Q: What surface of the target does this antibody Fv cover?

A: It covers a mostly helical face and an adjoining loop of a Myb/SANT-like domain-containing protein from Dendrobium. The structures here are modeled, so every effect on binding is a prediction rather than a measurement.

Q: The target sequence is: MRKQRECGPPTTWDIDSTLLYCDICIGEIELGNRPNTHFNKEGWTNLMNKFNSRTEKSYDRTQLKNKWDQLKKDWKLWKDLLRG

The starting Fv, numbered sequentially along each chain, is: VH: QVQLTESGPGLVAPSQSLSITCTVSGFSLSRKAVHWVRQPPGKGLEWLVVIESDGDEYYNSALKSRLSISKDNSKSQVFLKMNSLQTDDTAMYYCARTALLNYWGQGTTLTVSS VL: DIELTQSPATLSVTPGDSVSLSCRASQSVSYNLHWYQQKSHESPRLLIKYIKYRASGIPSRFSGSGSGTDFTLSINSVETEDFGMYFCQQNKRLPYTFGGGTKLEIK

Here is the predicted structure of the unmutated complex.
């Protein structure tokens, strides 16, 4: 039996899950697992494993990618607010 | 419900080795990290080591030469081993879960004495 | 290693007093500063996470503040169940470290 994993119910991100995810993402960037504009396969594997190991959550790759995209958008808006 | 329970020998002579066990329930060691923390009598807390869900191990560098951690996912057990015990290793030893140490065991006392 | 220095070592207070406990880091820990409470003969309990966010079930009389290297735990109107030890902890860099603790005791 095959289970589709593209989209689950809406994900709620609390502050500790968000901040832990940020720390893990920074760590993968420092390891070189985002060589261009995207995390490579090793990067996503490590992000998922470390996030689920270190938080009270268990999210799949799609949920983590969606959050990463949100953080990039919020970071840009945050930087704009700080300048002006 | 999440529970962690430590067990160990209680009293050990100097220069000997320690092996203590953290038995967990309510979660899988294949999915969550477990840490060891100790507290000498009347003193503060010292972080020792973590084993991640995927088996990665990160040690307190001051103790790394004497510590090892391992686990058996099927038995829901995490093992802490410490060699060359001295009297200043006397402490309460705790296991705790996740990066924020949200869940703690009750602790097990180790006394290192002649 | 990042050293966390807590002060004072002991606070003697009467129930109803408001108090502040200090934690100073030897280098920036960003937002990765947490507070634990430990009552006599008990395991530590997570109290405040990420400087200012109360853990589940923690009363609103507990609050945290600070940034970078200087952090404060505040207890507004201390209650009798609040006496015990308080530790700050950082998980920004390995090894994770705890402060030496502040004992909150009845005057």
């Amino acid at each position: 039996m095959r289970k589709q994993r593209e989209c689950g119910p809406p994900t709620t991100w609390d502050i500790d899950s968000t901040l832990l995810y940020c720390d893990i993402c920074i760590g993968e960037i420092e390891l070189g697992n985002r060589p261009n504009t995207h995390f490579n396969k090793e990067g996503w594997t490590n992000l998922m494993n470390k996030f689920n190991s270190r938080t009270e959550k268990s999210y799949d790759r799609t949920q983590l990618k969606n959050k990463w995209d949100q953080l990039k958008k919020d970071w840009k808006l945050w930087k704009d607010l700080l300048r002006g | 419900q999440v529970q962690l329970t430590e067990s160990g020998p209680g009293l050990v002579a100097p220069s000997q080795s320690l092996s203590i066990t953290c038995t967990v329930s309510g979660f899988s060691l294949s999915r969550k990290a477990v840490h060891w923390v100790r507290q000498p009598p009347g003193k503060g807390l010292e972080w020792l080591v973590v084993i991640e869900s995927d088996g990665d191990e990160y040690y307190n560098s001051a103790l790394k030469s004497r510590l090892s951690i391992s686990k058996d996912n099927s038995k829901s057990q995490v093992f802490l081993k410490m060699n060359s015990l001295q009297t200043d290793d006397t402490a309460m030893y705790y296991c705790a879960r996740t990066a924020l140490l949200n869940y703690w065991g009750q602790g097990t006392t180790l006394t290192v004495s002649s | 290693d990042i050293e966390l220095t807590q002060s004072p070592a002991t606070l003697s207070v009467t129930p109803g007093d408001s108090v502040s406990l200090s934690c100073r880091a030897s280098q920036s820990v960003s937002y990765n500063l947490h507070w634990y409470q430990q009552k006599s003969h008990e395991s530590p309990r997570l109290l405040i996470k990420y400087i200012k966010y109360r853990a589940s079930g923690i009363p609103s009389r507990f609050s945290g503040s600070g940034s970078g290297t200087d952090f404060t735990l505040s207890i507004n109107s201390v209650e009798t169940e609040d006496f015990g030890m308080y530790f700050c902890q950082q998980n920004k860099r390995l090894p994770y470290t705890f402060g030496g603790g502040t004992k909150l005791e009845i005057k």

What would you expect heavy T98Y to do to binding strength, if anything?

A: Probably weaken it. In CDR-H3, threonine hydrogen-bonds to target E56, whereas tyrosine rests against target T55 and E56. Heavy D54 and D56 also lose their salt bridges to target K50, and light Y31 its hydrogen bond to target D23, suggesting that the ring disturbs the wider fit.

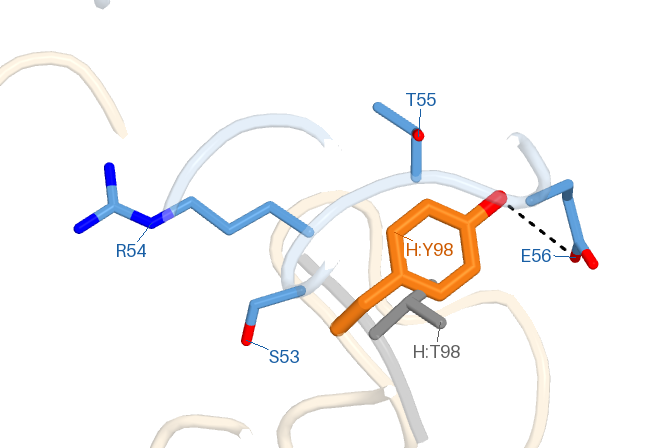
Heavy T98Y near target S53, R54, T55 and E56, with the old side chain gray, the new one orange and the target blue. In every panel, a dashed line is a polar contact in that particular model; the discussion ignores those that don't recur across predictions.

Q: Tighter or looser binding after light K92R?

A: Neither, by prediction. The CDR-L3 lysine grazes target D23, and arginine forms a salt bridge with it. That brings no evident benefit, so lysine stays.

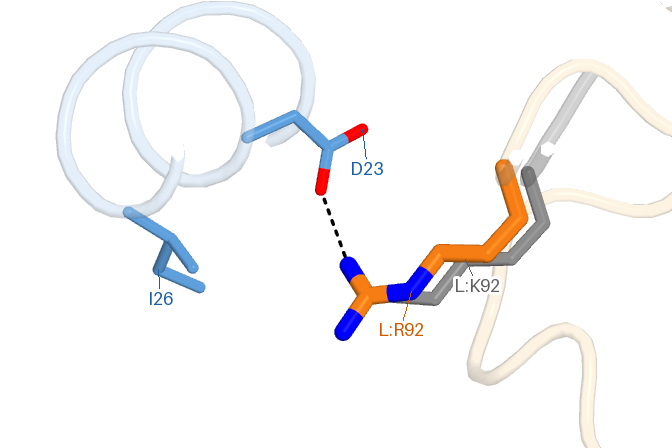
Light K92R beside target D23 and I26.

Q: Does the mutant with heavy Y103R, light Y31N and light K92L outperform the running best?

A: No, it is predicted to underperform. Light Y31 in CDR-L1 lies against target L19 and D23 and hydrogen-bonds to the latter, while asparagine only brushes L19. Light L92 loses its marginal touch on target D23, and heavy 103 still skims target E56, whose hydrogen bond passes from heavy T98 to heavy N102. Losing the light Y31 ring is a plausible cause, though not isolated.

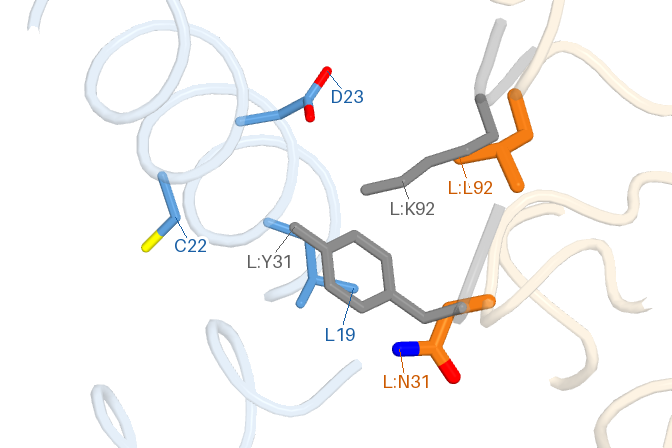
Light Y31N and K92L with target L19, C22 and D23.

Q: What should light Y50F with light N91H do to binding?

A: Probably strengthen it, and this becomes the running best. In CDR-L2, phenylalanine keeps tyrosine's packing against target D16 and L19 and adds L20. Light 91, previously without a stable contact, now just reaches that leucine too. Better cover of this hydrophobic patch may outweigh the loss of the heavy D54 and D56 salt bridges to target K50, but neither mutation can take sole credit.

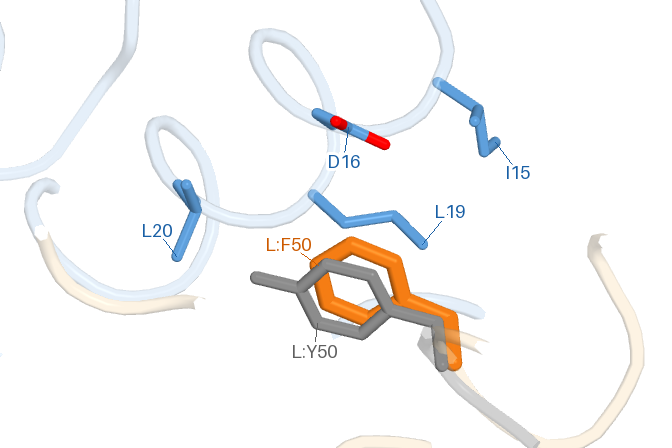
Light Y50F with target I15, D16, L19 and L20.

Q: Tighter or looser after heavy A33F plus light F50H?

A: Much looser, by prediction, with no reliable pose to inspect. The backbone of heavy A33 in CDR-H1 hydrogen-bonds to target S53, an approach perhaps too close for a ring. Histidine also puts a more polar group by the target leucines.

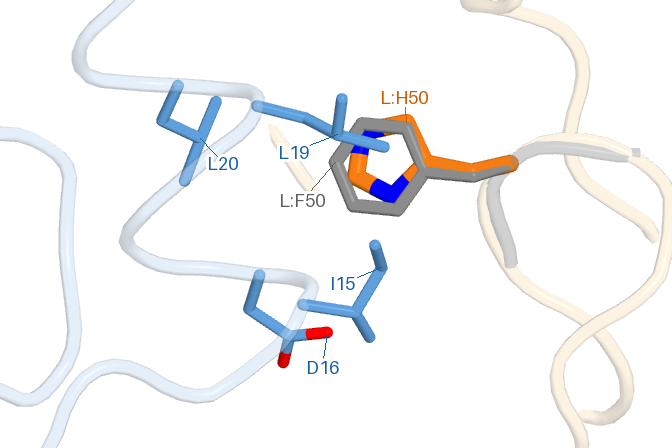
Light F50H, overlaid on the earlier pose, with target I15, D16, L19 and L20.

Q: Is it correct that heavy S53Q outperforms the running best?

A: No, it is expected to underperform. The CDR-H2 serine nestles against target S53 and bonds to it through the backbone. Glutamine keeps this, adding hydrogen bonds to target N49 and packing against target N52. However, heavy E52 and T98 stop packing against target R54, so fitting the longer side chain may cost more than it gains.

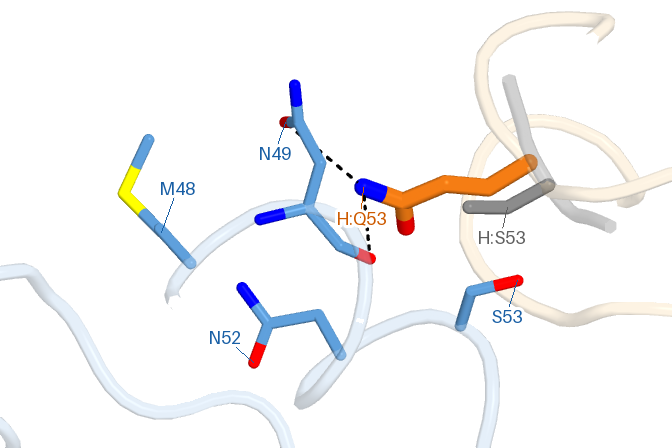
Heavy S53Q with target M48, N49, N52 and S53.

Q: What would you expect from heavy R31N with light F50D?

A: Probably far weaker binding, and no dependable pose emerges. Heavy R31 only skims target N52 and S53, but light F50 covers target D16, L19 and L20. Aspartate there would remove hydrophobic surface and put like charges together, making it the likelier cause.

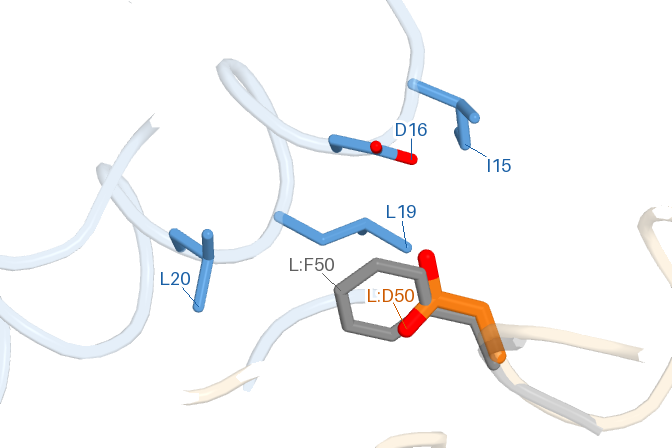
Light F50D, overlaid on the earlier pose, with target I15, D16, L19 and L20.

Q: Tighter or looser with heavy R97D, light Y31R and light K92N?

A: Far looser is the prediction, and the pose is uncertain. Heavy R97 in CDR-H3 pairs with target E56, which aspartate would presumably repel. The mutant also gives up the light Y31 ring lying against target L19, D23 and L81. Light K92 has no lasting contact to lose.

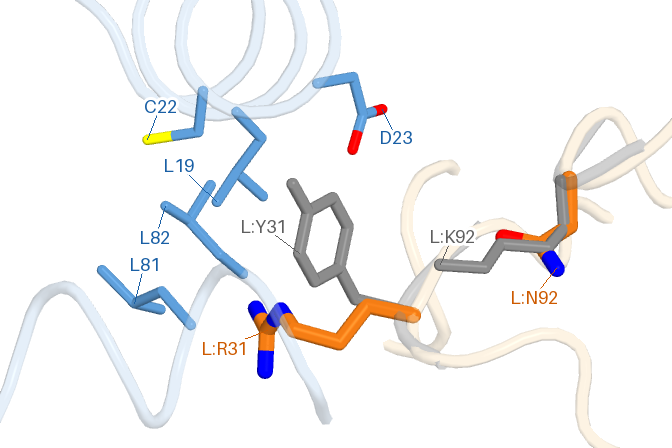
Light Y31R and K92N, overlaid on the earlier pose, with target L19, C22, D23, L81 and L82.

Q: Does heavy S53G outperform the running best?

A: Yes, it is predicted to, and it is carried forward. Glycine gives up serine's packing but retains the backbone hydrogen bond to target S53. Heavy R31 gains a backbone bond to that residue, while heavy E52 and D54 settle against target K50 and N49, respectively. Together with the glutamine result, this suggests that less bulk lets the loop seat better.

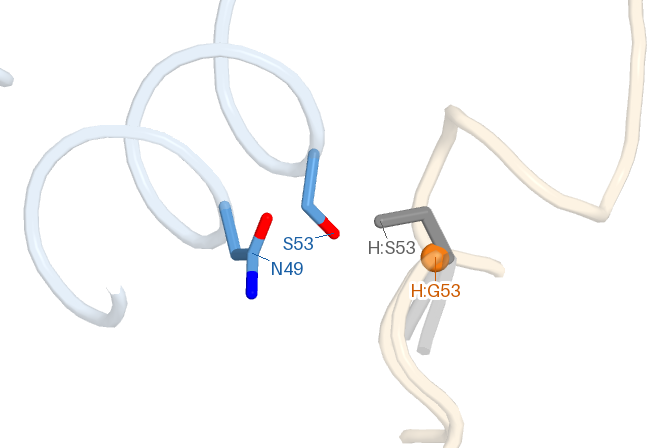
Heavy S53G with target N49 and S53.

Q: What should heavy D54H, light S30T and light N32V do to binding?

A: Probably strengthen it, so all three join the running best. Heavy H54 stays against target N49 and hydrogen-bonds to its backbone, giving up aspartate's salt bridge to target K50. In CDR-L1, V32 replaces a hydrogen bond to target D23 with packing, and T30 loses serine's bonds to the backbone of target L81, L82 and G84. Elsewhere, heavy T98 gains a bond to the target R54 backbone, and light Y53 packs against target L19. The overall fit may be better, but the contributions cannot be separated.

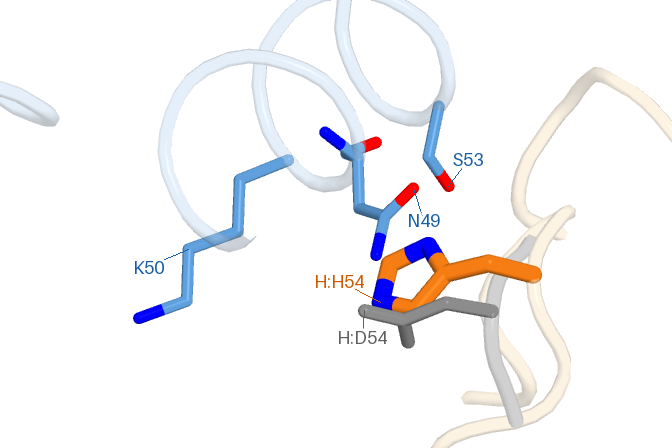
Heavy D54H with target N49, K50 and S53.

Q: Tighter or looser after heavy A33N, light V32S and light Y53M?

A: Much looser, as modeled. Heavy N33 bonds to target S53 through its side chain instead of its backbone, light S32 trades packing for a hydrogen bond to target D23, and light M53 keeps target I15 but loses L19. The pose shifts, and heavy K32 loses its bonds to the backbone of target N52, T55 and K57, which may be the main cost.

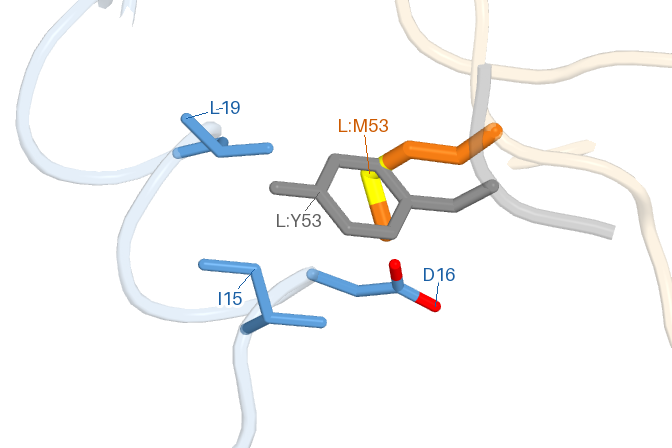
Light Y53M with target I15, D16 and L19.

Q: Does heavy K32L with light Y31M beat the running best?

A: No, it is predicted to fall far short. Leucine cannot donate lysine's hydrogen bonds to the target backbone and hardly reaches it. Methionine keeps contact with target L19 but loses tyrosine's hydrogen bonds and its packing against target D23 and L81. Either loss could matter.

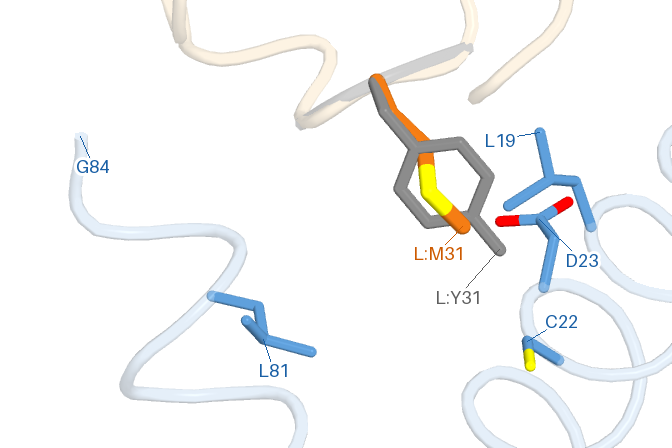
Light Y31M with target L19, C22, D23, L81 and G84.

Q: What would you expect heavy K32S with light Y31F to do?

A: Probably weaken binding greatly. Serine bonds to target E56 in place of lysine's backbone partners. Phenylalanine preserves the ring's packing but lacks the hydroxyl for hydrogen bonding. Aromatic packing apparently cannot make up for these combined polar losses.

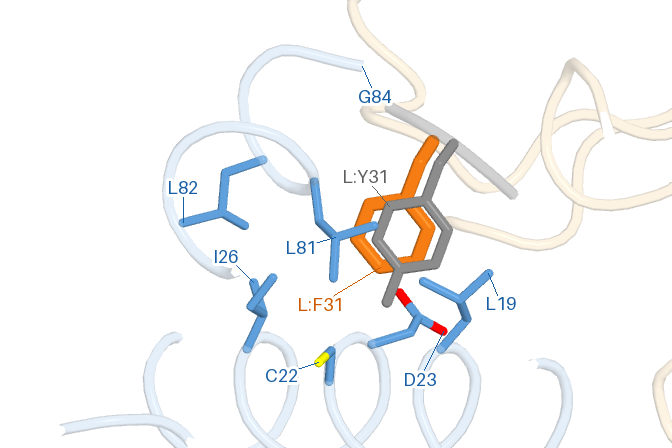
Light Y31F with target L19, C22, D23, I26, L81, L82 and G84.

Q: Tighter or looser with heavy A33S and heavy R97Y?

A: Far looser, by prediction. Serine retains alanine's backbone-to-backbone bond with target S53, while tyrosine replaces the salt bridge to target E56 with packing alone. That points toward the lost charge pair without proving it.

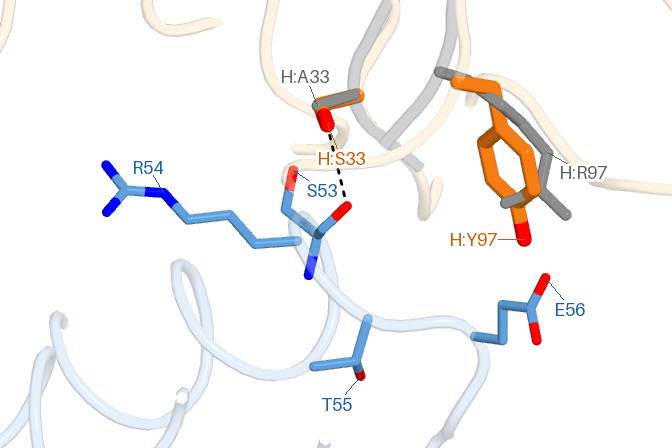
Heavy A33S and R97Y with target S53, R54, T55 and E56.

Q: Is it correct that heavy K32D with heavy L100R outperforms the running best?

A: No, its computed binding is far weaker. In CDR-H3, arginine keeps leucine's packing against target D16 and adds salt bridges to target D16 and E56. Aspartate, however, loses lysine's bonds to the target backbone. Carbonyls at the end of a helix generally favor a positive charge, which may explain why the new bridges do not compensate.

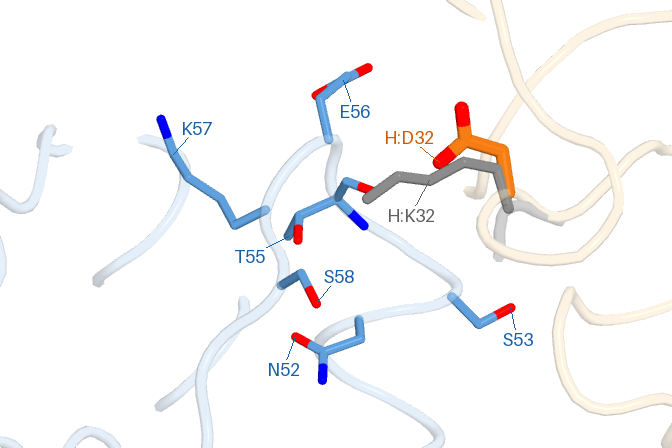
Heavy K32D with target N52, S53, T55, E56, K57 and S58.

Q: What should heavy Y103R with light F50H do to binding, if anything?

A: Probably nothing, so neither is kept. Heavy 103 loses only a faint touch on target E56, and histidine covers target L19 and L20 as phenylalanine does. This suggests that heavy A33F drives the large drop when paired with light F50H, although the background differs.

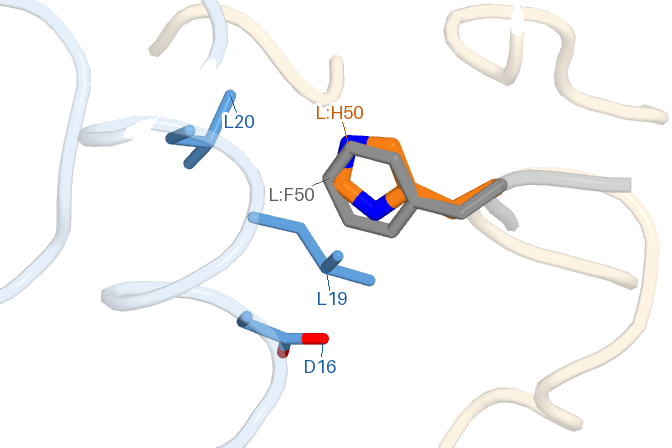
Light F50H with target D16, L19 and L20.

Q: Which design is best overall?

A: The one carrying heavy S53G and D54H with light S30T, N32V, Y50F and N91H. It is predicted to bind far better than the start, with a confidently modeled interface.

Its sequence is: VH: QVQLTESGPGLVAPSQSLSITCTVSGFSLSRKAVHWVRQPPGKGLEWLVVIEGHGDEYYNSALKSRLSISKDNSKSQVFLKMNSLQTDDTAMYYCARTALLNYWGQGTTLTVSS VL: DIELTQSPATLSVTPGDSVSLSCRASQSVTYVLHWYQQKSHESPRLLIKFIKYRASGIPSRFSGSGSGTDFTLSINSVETEDFGMYFCQQHKRLPYTFGGGTKLEIK

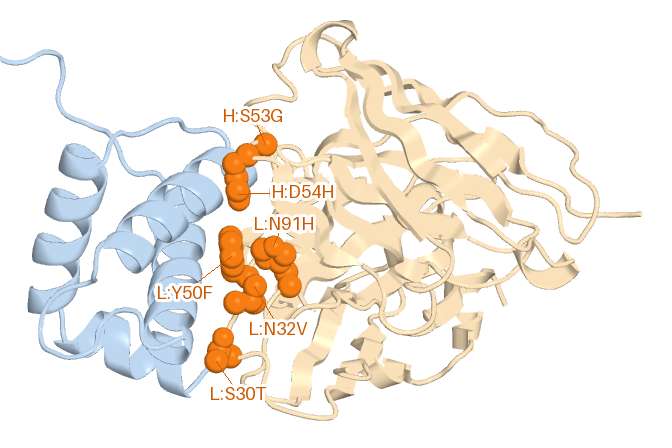
The final complex, with the target pale blue, the binder pale orange and side chains that differ from the start as orange spheres.

Q: What does this target want from a binder?

A: Around target N52 to K57, the predictions favor precise polar contacts: lysine at heavy 32 for the backbone carbonyls, a small alanine at heavy 33 and glycine at heavy 53 for backbone bonds to target S53, and arginine at heavy 97 for target E56. Heavy E52, T98 and A99 hold target R54.

Along target I15 to D23, they favor rings and hydrophobic packing: tyrosine at light 31 and 53, and phenylalanine at light 50, where histidine also seems tolerated. Light V32 meets target D23, while light K49 and heavy L100 cover target D16.

They disfavor extra bulk at heavy 53 and 98. On the less certain evidence of combined mutations, they also disfavor replacing heavy K32, A33, R97 or light Y31, or placing an acid at light 50. An added salt bridge does not by itself promise better predicted binding, and those to target K50 appear dispensable.